# Fitting a minibinder to a strand and helix surface of a cell wall ligase

This site posed a mixed chemical problem: a binder had to cover nonpolar side chains while accommodating the acidic groups and exposed backbone around them. The target was UDP-N-acetylmuramoylalanine--D-glutamate ligase from Gammaproteobacteria, an enzyme of peptidoglycan synthesis, and the sequence used may represent a single domain.

Target sequence: MLAALREFAGLAHRCQWVREHNAVSWYDDSKATNVGAALAAIEGLGADIDGKLVLIAGGDGKGADFAALREPVARYCRAVVLLGRDAQRLGQALAGQVPQIYVNTLDEAVLQCAALAQPGDAVLLSPACASLDMFKNFEQRGQLFAQAVEGLA

Starting binder: QRTVLFNLSPEEKEERMERAQRDLPVYYRKRKKRYLEQGGDPEEFEERFKELYERFMETMEEILRQ

Folding the sequences together gives this model.
Amino acid sequence: MLAALREFAGLAHRCQWVREHNAVSWYDDSKATNVGAALAAIEGLGADIDGKLVLIAGGDGKGADFAALREPVARYCRAVVLLGRDAQRLGQALAGQVPQIYVNTLDEAVLQCAALAQPGDAVLLSPACASLDMFKNFEQRGQLFAQAVEGLA
Amino acid sequence: QRTVLFNLSPEEKEERMERAQRDLPVYYRKRKKRYLEQGGDPEEFEERFKELYERFMETMEEILRQ
Repeated sequence: MLAALREFAGLAHRCQWVREHNAVSWYDDSKATNVGAALAAIEGLGADIDGKLVLIAGGDGKGADFAALREPVARYCRAVVLLGRDAQRLGQALAGQVPQIYVNTLDEAVLQCAALAQPGDAVLLSPACASLDMFKNFEQRGQLFAQAVEGLA
Repeated sequence: QRTVLFNLSPEEKEERMERAQRDLPVYYRKRKKRYLEQGGDPEEFEERFKELYERFMETMEEILRQ
């Protein structure tokens, strides 16, 4: 199933597998620049794994309402790691659902996710936000995420 | 406050700290190597990593206090 999706999605950016490390899989969905795209990734990947997601989210939400993320996050996520311009608005919208960590950089996010994740989990970068607050574009956001993941011990 | 809703056992807290101390030096070496291969400034990397280390450890401390 996931292998077929990777092959079909020449789009390369819908939950693109990056690495398996200590029985945790790492996925780049940096193209999820809005809530609807992030919902699709959270529900799709969350339903396909035995463990839970550790979600990296945030950026420039452009005034979006993040409330729709509450129930999928509560159902599928172990924790959320928040960065970027609208990290606080995301945290407030997700309040009371799962543990939250605020970070300033993707390296910090990746280190925290590695510490939080359990065997069978997946770490998912699915920001629900545009990237220009901190990055040149969503492709760079995904590339920097993958480089940080490559650094894990 | 940079963390919300953590409730770890003492054993989980200790294990988390031990892994961080074991794994951060490896992360430093690999990220520095990649950064320099891409033409990065060694002094800039050291400043960035020091800030990263300090924040990561402060977050760990905050979680331990919950």

All structures and binding outcomes described here were computed, and none was measured.

The 66-residue binder began with a loop whose Arg2 and Val4 paired, backbone to backbone, with target strand residues Tyr102 and Gln100. Its first helix ran past target Ala115 and Leu111 and along the stretch from Gln147 to Ala153. Its second helix lay against target Asp107, Glu108, Leu111 and Gln112. This binder was the first working design.

## 1. R16Q, R19F and L52F

With R16Q, R19F and L52F, the design was predicted to bind far worse. In the first helix, Gln16 hydrogen-bonded to the backbone of target Ala115, whereas Arg16 had reached Gln112. Binder Arg19's hydrogen bond to Ala115 gave way to phenylalanine packing against target Leu111, Ala114 and Ala115. In the second helix, Phe52 kept leucine's partners. The added nonpolar contact evidently did not compensate, though no single mutation could be blamed.

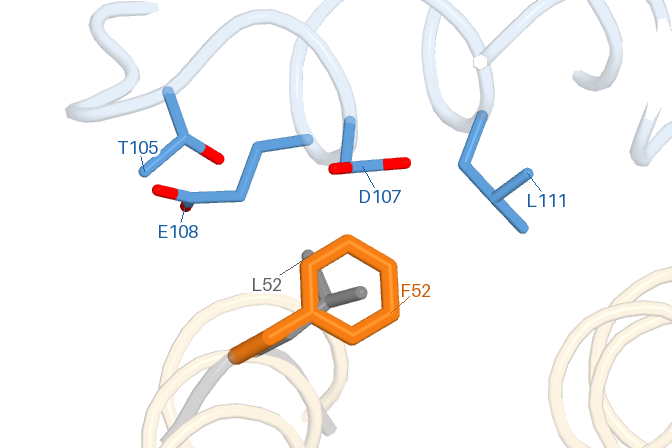
L52F is shown with the old side chain in gray, the new one in orange, and target Thr105, Asp107, Glu108 and Leu111 in blue. Each close-up shows one of several predicted models, with close polar atoms joined by dashes; the discussion ignores those that don't recur across predictions.

## 2. L5M, F6Y and R19K

Computed binding went down sharply with L5M, F6Y and R19K. Binder Phe6 had rested against target Pro99, Gln100, Ile101 and Leu116, but Tyr6 kept only Leu116, while Met5 traded target Gly96 for Pro99 and Ile101. Lys19 lost the hydrogen bond to target Ala115. The backbone pairing with the target strand also disappeared, suggesting that the loop had shifted.

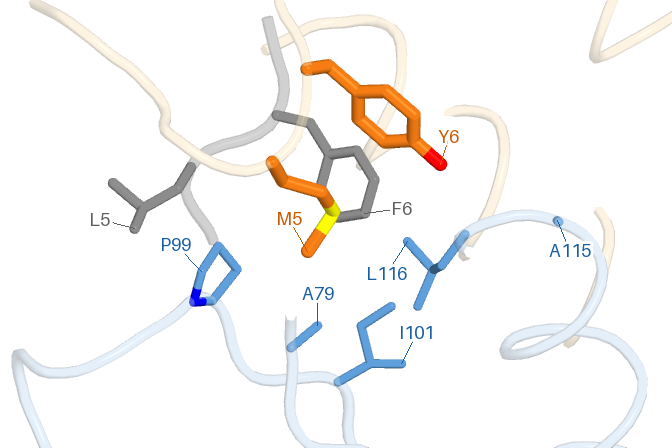
F6Y and L5M are shown near target Pro99, Ile101 and Leu116, with the old binder overlaid on the new pose.

## 3. R55Q

R55Q alone was predicted to weaken binding greatly. From the second helix, Arg55 had formed a salt bridge with target Glu108 and a hydrogen bond to the Tyr102 backbone. The shorter, neutral glutamine retained only the contact with target Asn104, and binder Arg2 also let go of Tyr102. Arginine's charge and reach probably both mattered, and a new hydrogen bond from binder Thr59 to Glu108 was no substitute.

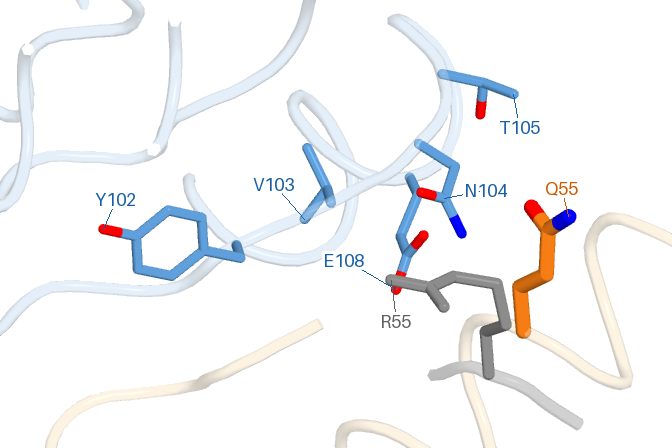
R55Q is shown beside target Tyr102, Asn104 and Glu108.

## 4. F6L, R16I and L52F

The modelled interaction got much weaker with F6L, R16I and L52F. Leu6 only grazed target Gly96 and Pro99, giving up the ring's broad contact. Ile16 lay against target Ala115 and Leu116 but could not hydrogen-bond to Gln112, and Phe52 again kept the same neighbours. The loss at position 6 was a plausible cause, although this design did not isolate it.

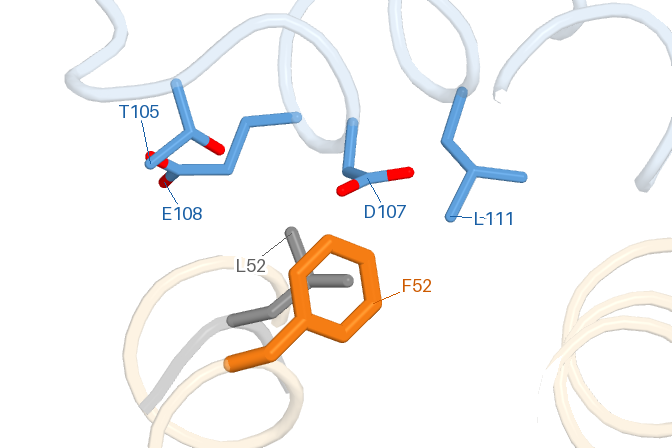
L52F is shown among target Thr105, Asp107, Glu108 and Leu111.

## 5. V4S, F6I and L52S

Together, V4S, F6I and L52S were predicted to impair binding severely. Ser4 lost the backbone pairing with target Gln100, and Ile6 reached only Leu116. Ser52 hydrogen-bonded to target Thr105 but gave up leucine's packing against Asp107, Glu108 and Leu111. Each mutation removed nonpolar bulk, which may have loosened the loop and second helix at once.

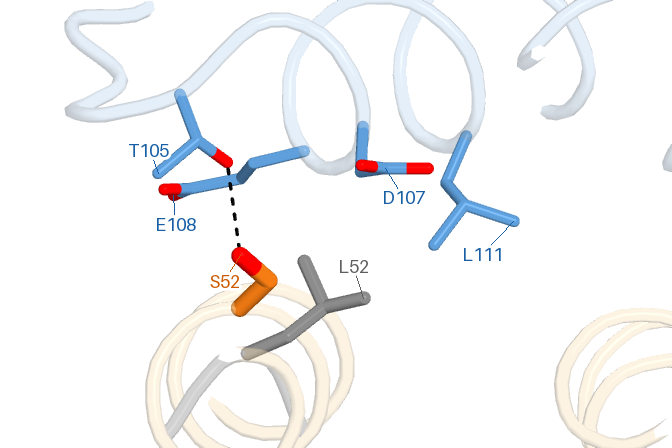
L52S is shown with target Thr105, Asp107, Glu108 and Leu111.

## 6. L5V, L52F and F56L

The design carrying L5V, L52F and F56L was predicted to bind far worse. It had no reliable placement on the target, so its contacts could not be read. Previously, binder Leu5 had touched target Gly96, while Leu52 and Phe56 had both met target Leu111. Swapping the large and small side chains may have spoiled that fit.

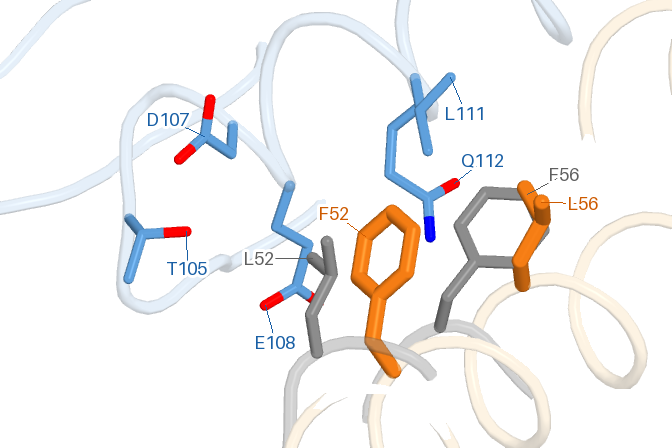
L52F and F56L are shown near target Asp107, Glu108, Leu111 and Gln112.

## 7. R31K

R31K left computed binding about the same, and it was not carried forward. Lysine preserved the salt bridge from the first helix to target Asp107 but lost arginine's packing against Gln147, Ala148 and Gly151. Among other shifts, binder Arg34 lost its salt bridge to target Glu150, and binder Arg19 gained a hydrogen bond to the Ala117 backbone. Positive charge seemed to matter more at position 31 than exact shape.

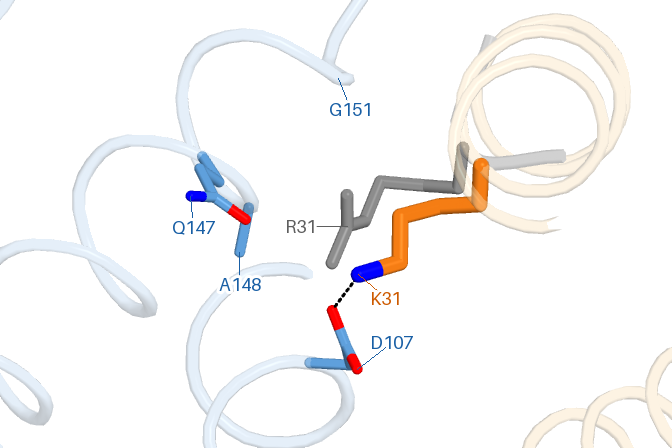
R31K is shown with target Asp107, Gln147, Ala148 and Gly151.

## 8. F6Y

On its own, F6Y made the modelled interaction much weaker. Tyrosine added only a hydroxyl, yet it held no stable contact where phenylalanine had spanned target Pro99, Gln100, Ile101 and Leu116. Binder Arg2 also lost its pairing with target Tyr102. The likely explanation was that this largely nonpolar patch offered the hydroxyl neither room nor a partner.

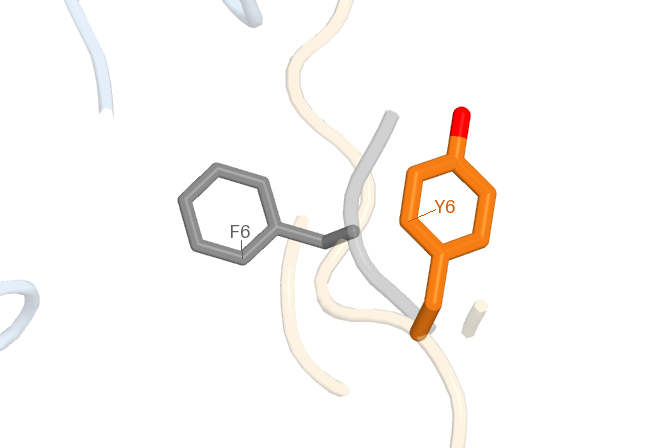
F6Y is shown with the old binder overlaid on the new pose and no target residue near enough to draw.

## 9. V4Y

V4Y was predicted to weaken binding. Valine had both packed against target Gln100 and paired with its backbone, whereas tyrosine merely brushed it. A compact, beta-branched residue favors an extended backbone, which may explain why valine suited this strand edge better.

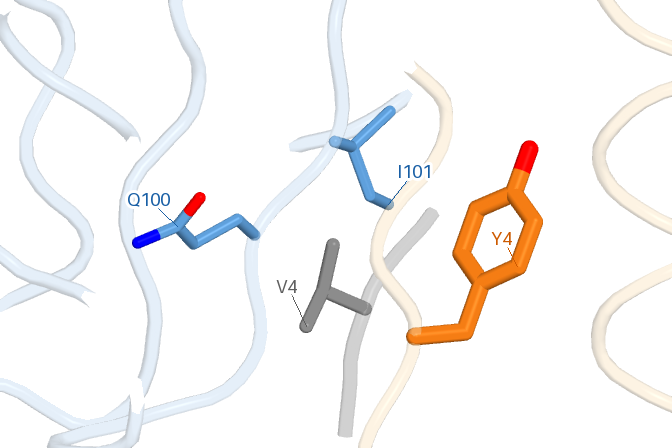
V4Y is shown next to target Gln100 and Ile101.

## 10. E14K, D23N and Y27F

With E14K, D23N and Y27F, all in the first helix, computed binding went up, and this became the working design. Position 14 had no lasting target contact before or after. Asp23 had simply touched target Ala153, whereas Asn23 hydrogen-bonded to its backbone and packed against Leu152. Phe27 gave up tyrosine's hydrogen bonds to target Asp107 and Ala148 but lay against both, along with Leu111 and Gly151.

The neutral amide could donate a hydrogen bond where aspartate could not, and the hydroxyl at position 27 appeared dispensable. The gain could not be assigned to any one mutation.

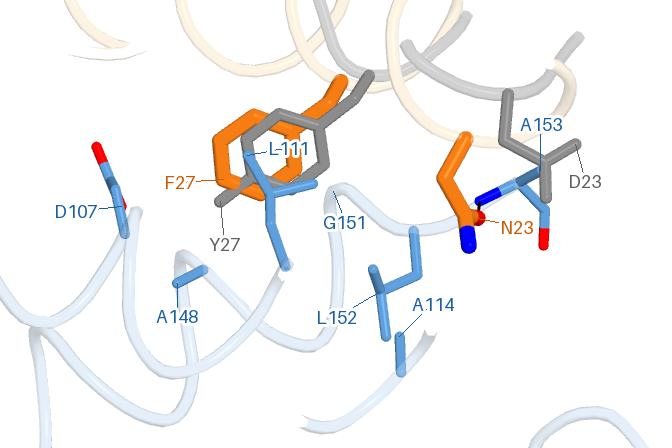
Y27F and D23N are shown with target Asp107, Leu111, Ala148, Gly151, Leu152 and Ala153.

## 11. R16Y

R16Y was predicted to improve binding, and it joined E14K, D23N and Y27F in the working design. In design 10, Arg16 had rested on target Ala115 and Leu116 without its original hydrogen bond to Gln112. Tyr16 provided both the packing and that bond, and binder Phe6 regained a contact with Leu116 that had lapsed in design 10. A ring with a polar tip seemed well matched to a nonpolar patch bordered by an amide.

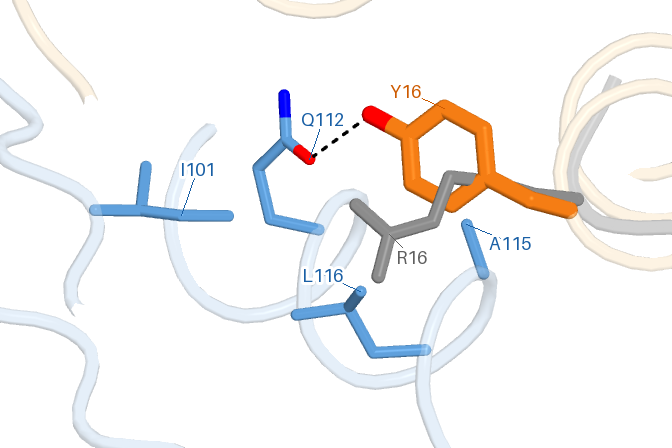
R16Y is shown beside target Ile101, Gln112, Ala115 and Leu116.

## 12. R22L, F27I and F56K

R22L, F27I and F56K sent computed binding far down. No dependable pose emerged, leaving only the old contacts as clues. Binder Arg22 had scarcely reached target Ala153, but Phe27 and Phe56 had both covered Leu111. Removing those rings and bringing a charge near that leucine may have disrupted the nonpolar centre of the interface.

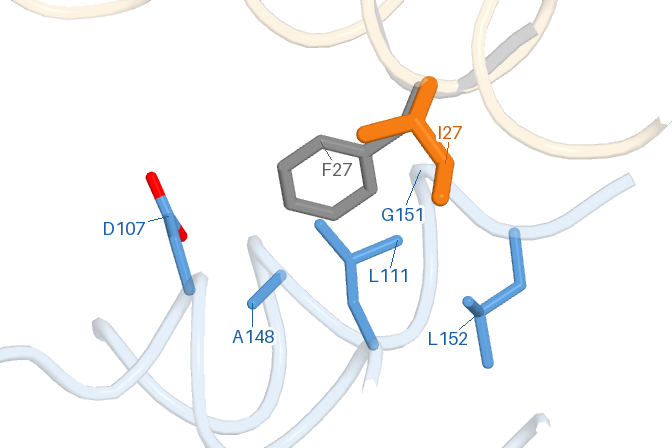
F27I is shown near target Asp107, Leu111, Ala148 and Gly151, with the variant overlaid on the earlier design's pose.

## 13. F6Y, K30H and L52R

The combination of F6Y, K30H and L52R was predicted to bind much worse. Its position on the target was uncertain. Binder Lys30 had hydrogen-bonded to the backbone of target Glu150 and Leu152, which histidine might not reach, and Arg52 put a charge where leucine had met target Leu111 and its acidic neighbours. Because F6Y had been damaging alone, the other mutations could not be judged.

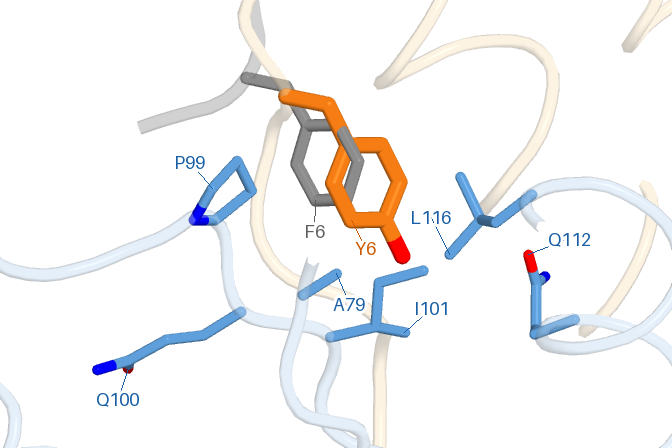
F6Y is shown near target Pro99, Gln100, Ile101 and Leu116, with the variant placed on the earlier design's pose.

## 14. F6Y, Y16W and R34K

The modelled interaction got far weaker with F6Y, Y16W and R34K. Trp16 kept the hydrogen bond to target Gln112 and the packing against Ala115 and Leu116. Tyr6, however, only skimmed target Gly96 and Pro99, the loop lost its pairing with Tyr102, and Lys34 lacked arginine's salt bridge to target Glu150. F6Y was the leading suspect, so tryptophan at position 16 remained an open question.

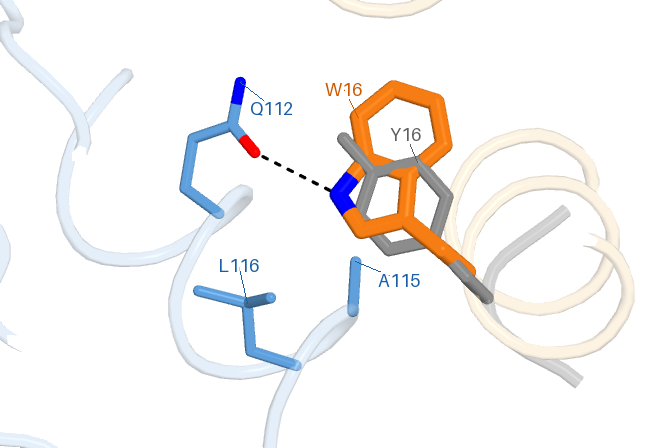
Y16W is shown with target Gln112, Ala115 and Leu116.

## 15. L5Y, F6S and F27R

L5Y, F6S and F27R were predicted to impair binding greatly. The complex could not be modelled with confidence. Tyr5 replaced a leucine that had touched target Gly96 and Val98, Ser6 removed the loop's phenyl ring, and Arg27 brought a charge to where a ring had covered target Leu111. Lost nonpolar packing was a reasonable but unconfirmed explanation.

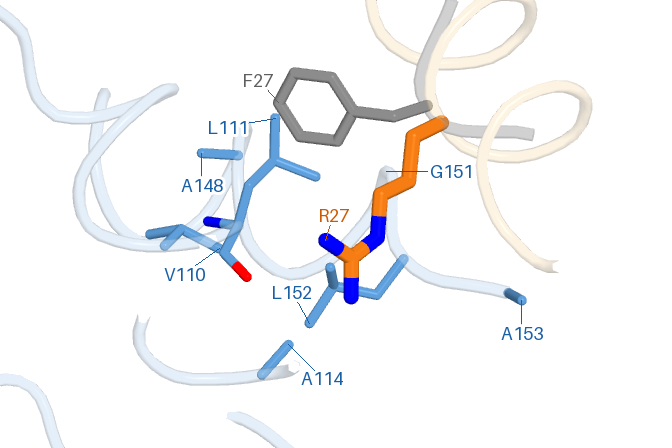
F27R is shown near target Leu111, Ala148, Gly151 and Leu152, with the variant superimposed on the earlier design's pose.

## 16. R19L, R55T and I63H

Computed binding fell steeply with R19L, R55T and I63H. There was no trustworthy pose to inspect. Leucine's side chain could not reproduce binder Arg19's hydrogen bond to target Ala115, threonine could not form a salt bridge with target Glu108, and histidine was more polar than the isoleucine that had touched target Ile101. The result agreed with design 3 without isolating position 55.

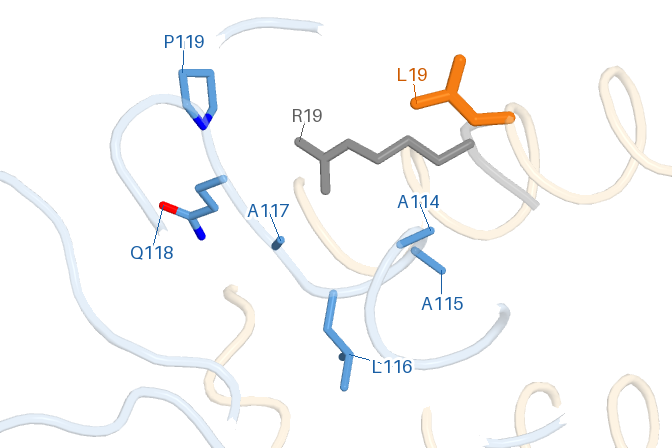
R19L is shown near target Ala115, Leu116 and Ala117, with the variant overlaid on the earlier design's pose.

## 17. F6A

With F6A alone, the design was predicted to bind worse. Alanine kept only a faint contact with target Pro99. Binder Arg2 and Val4 lost their backbone pairing, and Leu5 paired with target Gln100 instead. This slip suggested that the phenyl ring both covered the patch and held the loop in register.

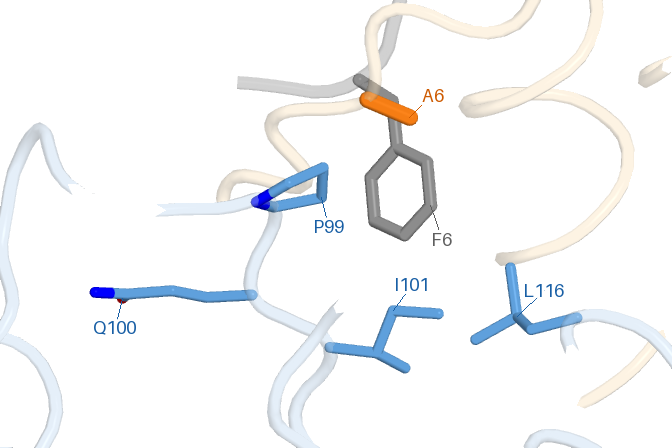
F6A is shown with target Pro99, Gln100, Ile101 and Leu116.

## What the predictions favored

Design 11 was the best overall. It carried E14K, R16Y, D23N and Y27F, had a confidently modelled interface, and was predicted to bind far better than the starting binder.

Final binder: QRTVLFNLSPEEKKEYMERAQRNLPVFYRKRKKRYLEQGGDPEEFEERFKELYERFMETMEEILRQ

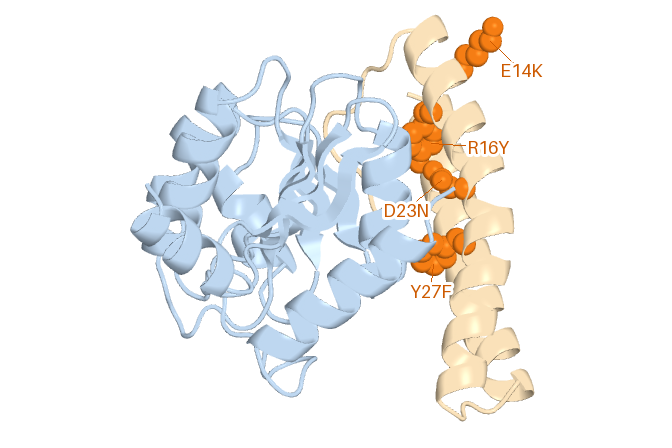
The whole final complex is shown with the target in pale blue, the binder in pale orange and the side chains that differ from the start as orange spheres.

Along the target strand, the predictions favored backbone pairing from binder positions 2 and 4, with a compact valine at 4 and phenylalanine at 6. Position 16 benefited from tyrosine, which covered target Ala115 and Leu116 while hydrogen-bonding to Gln112. Facing the target's acids, arginine was preferred at 55 for Glu108, while either arginine or lysine served at 31 for Asp107.

Evidence from combined mutations was less direct. It favored keeping binder Phe27, Leu52 and Phe56 as a nonpolar cluster around target Leu111, with a neutral amide at 23 near target Ala153. The predictions argued against putting charged or small polar side chains into that cluster and, more directly, against a bulky ring at 4, a shorter neutral residue at 55, or removing or hydroxylating the ring at 6.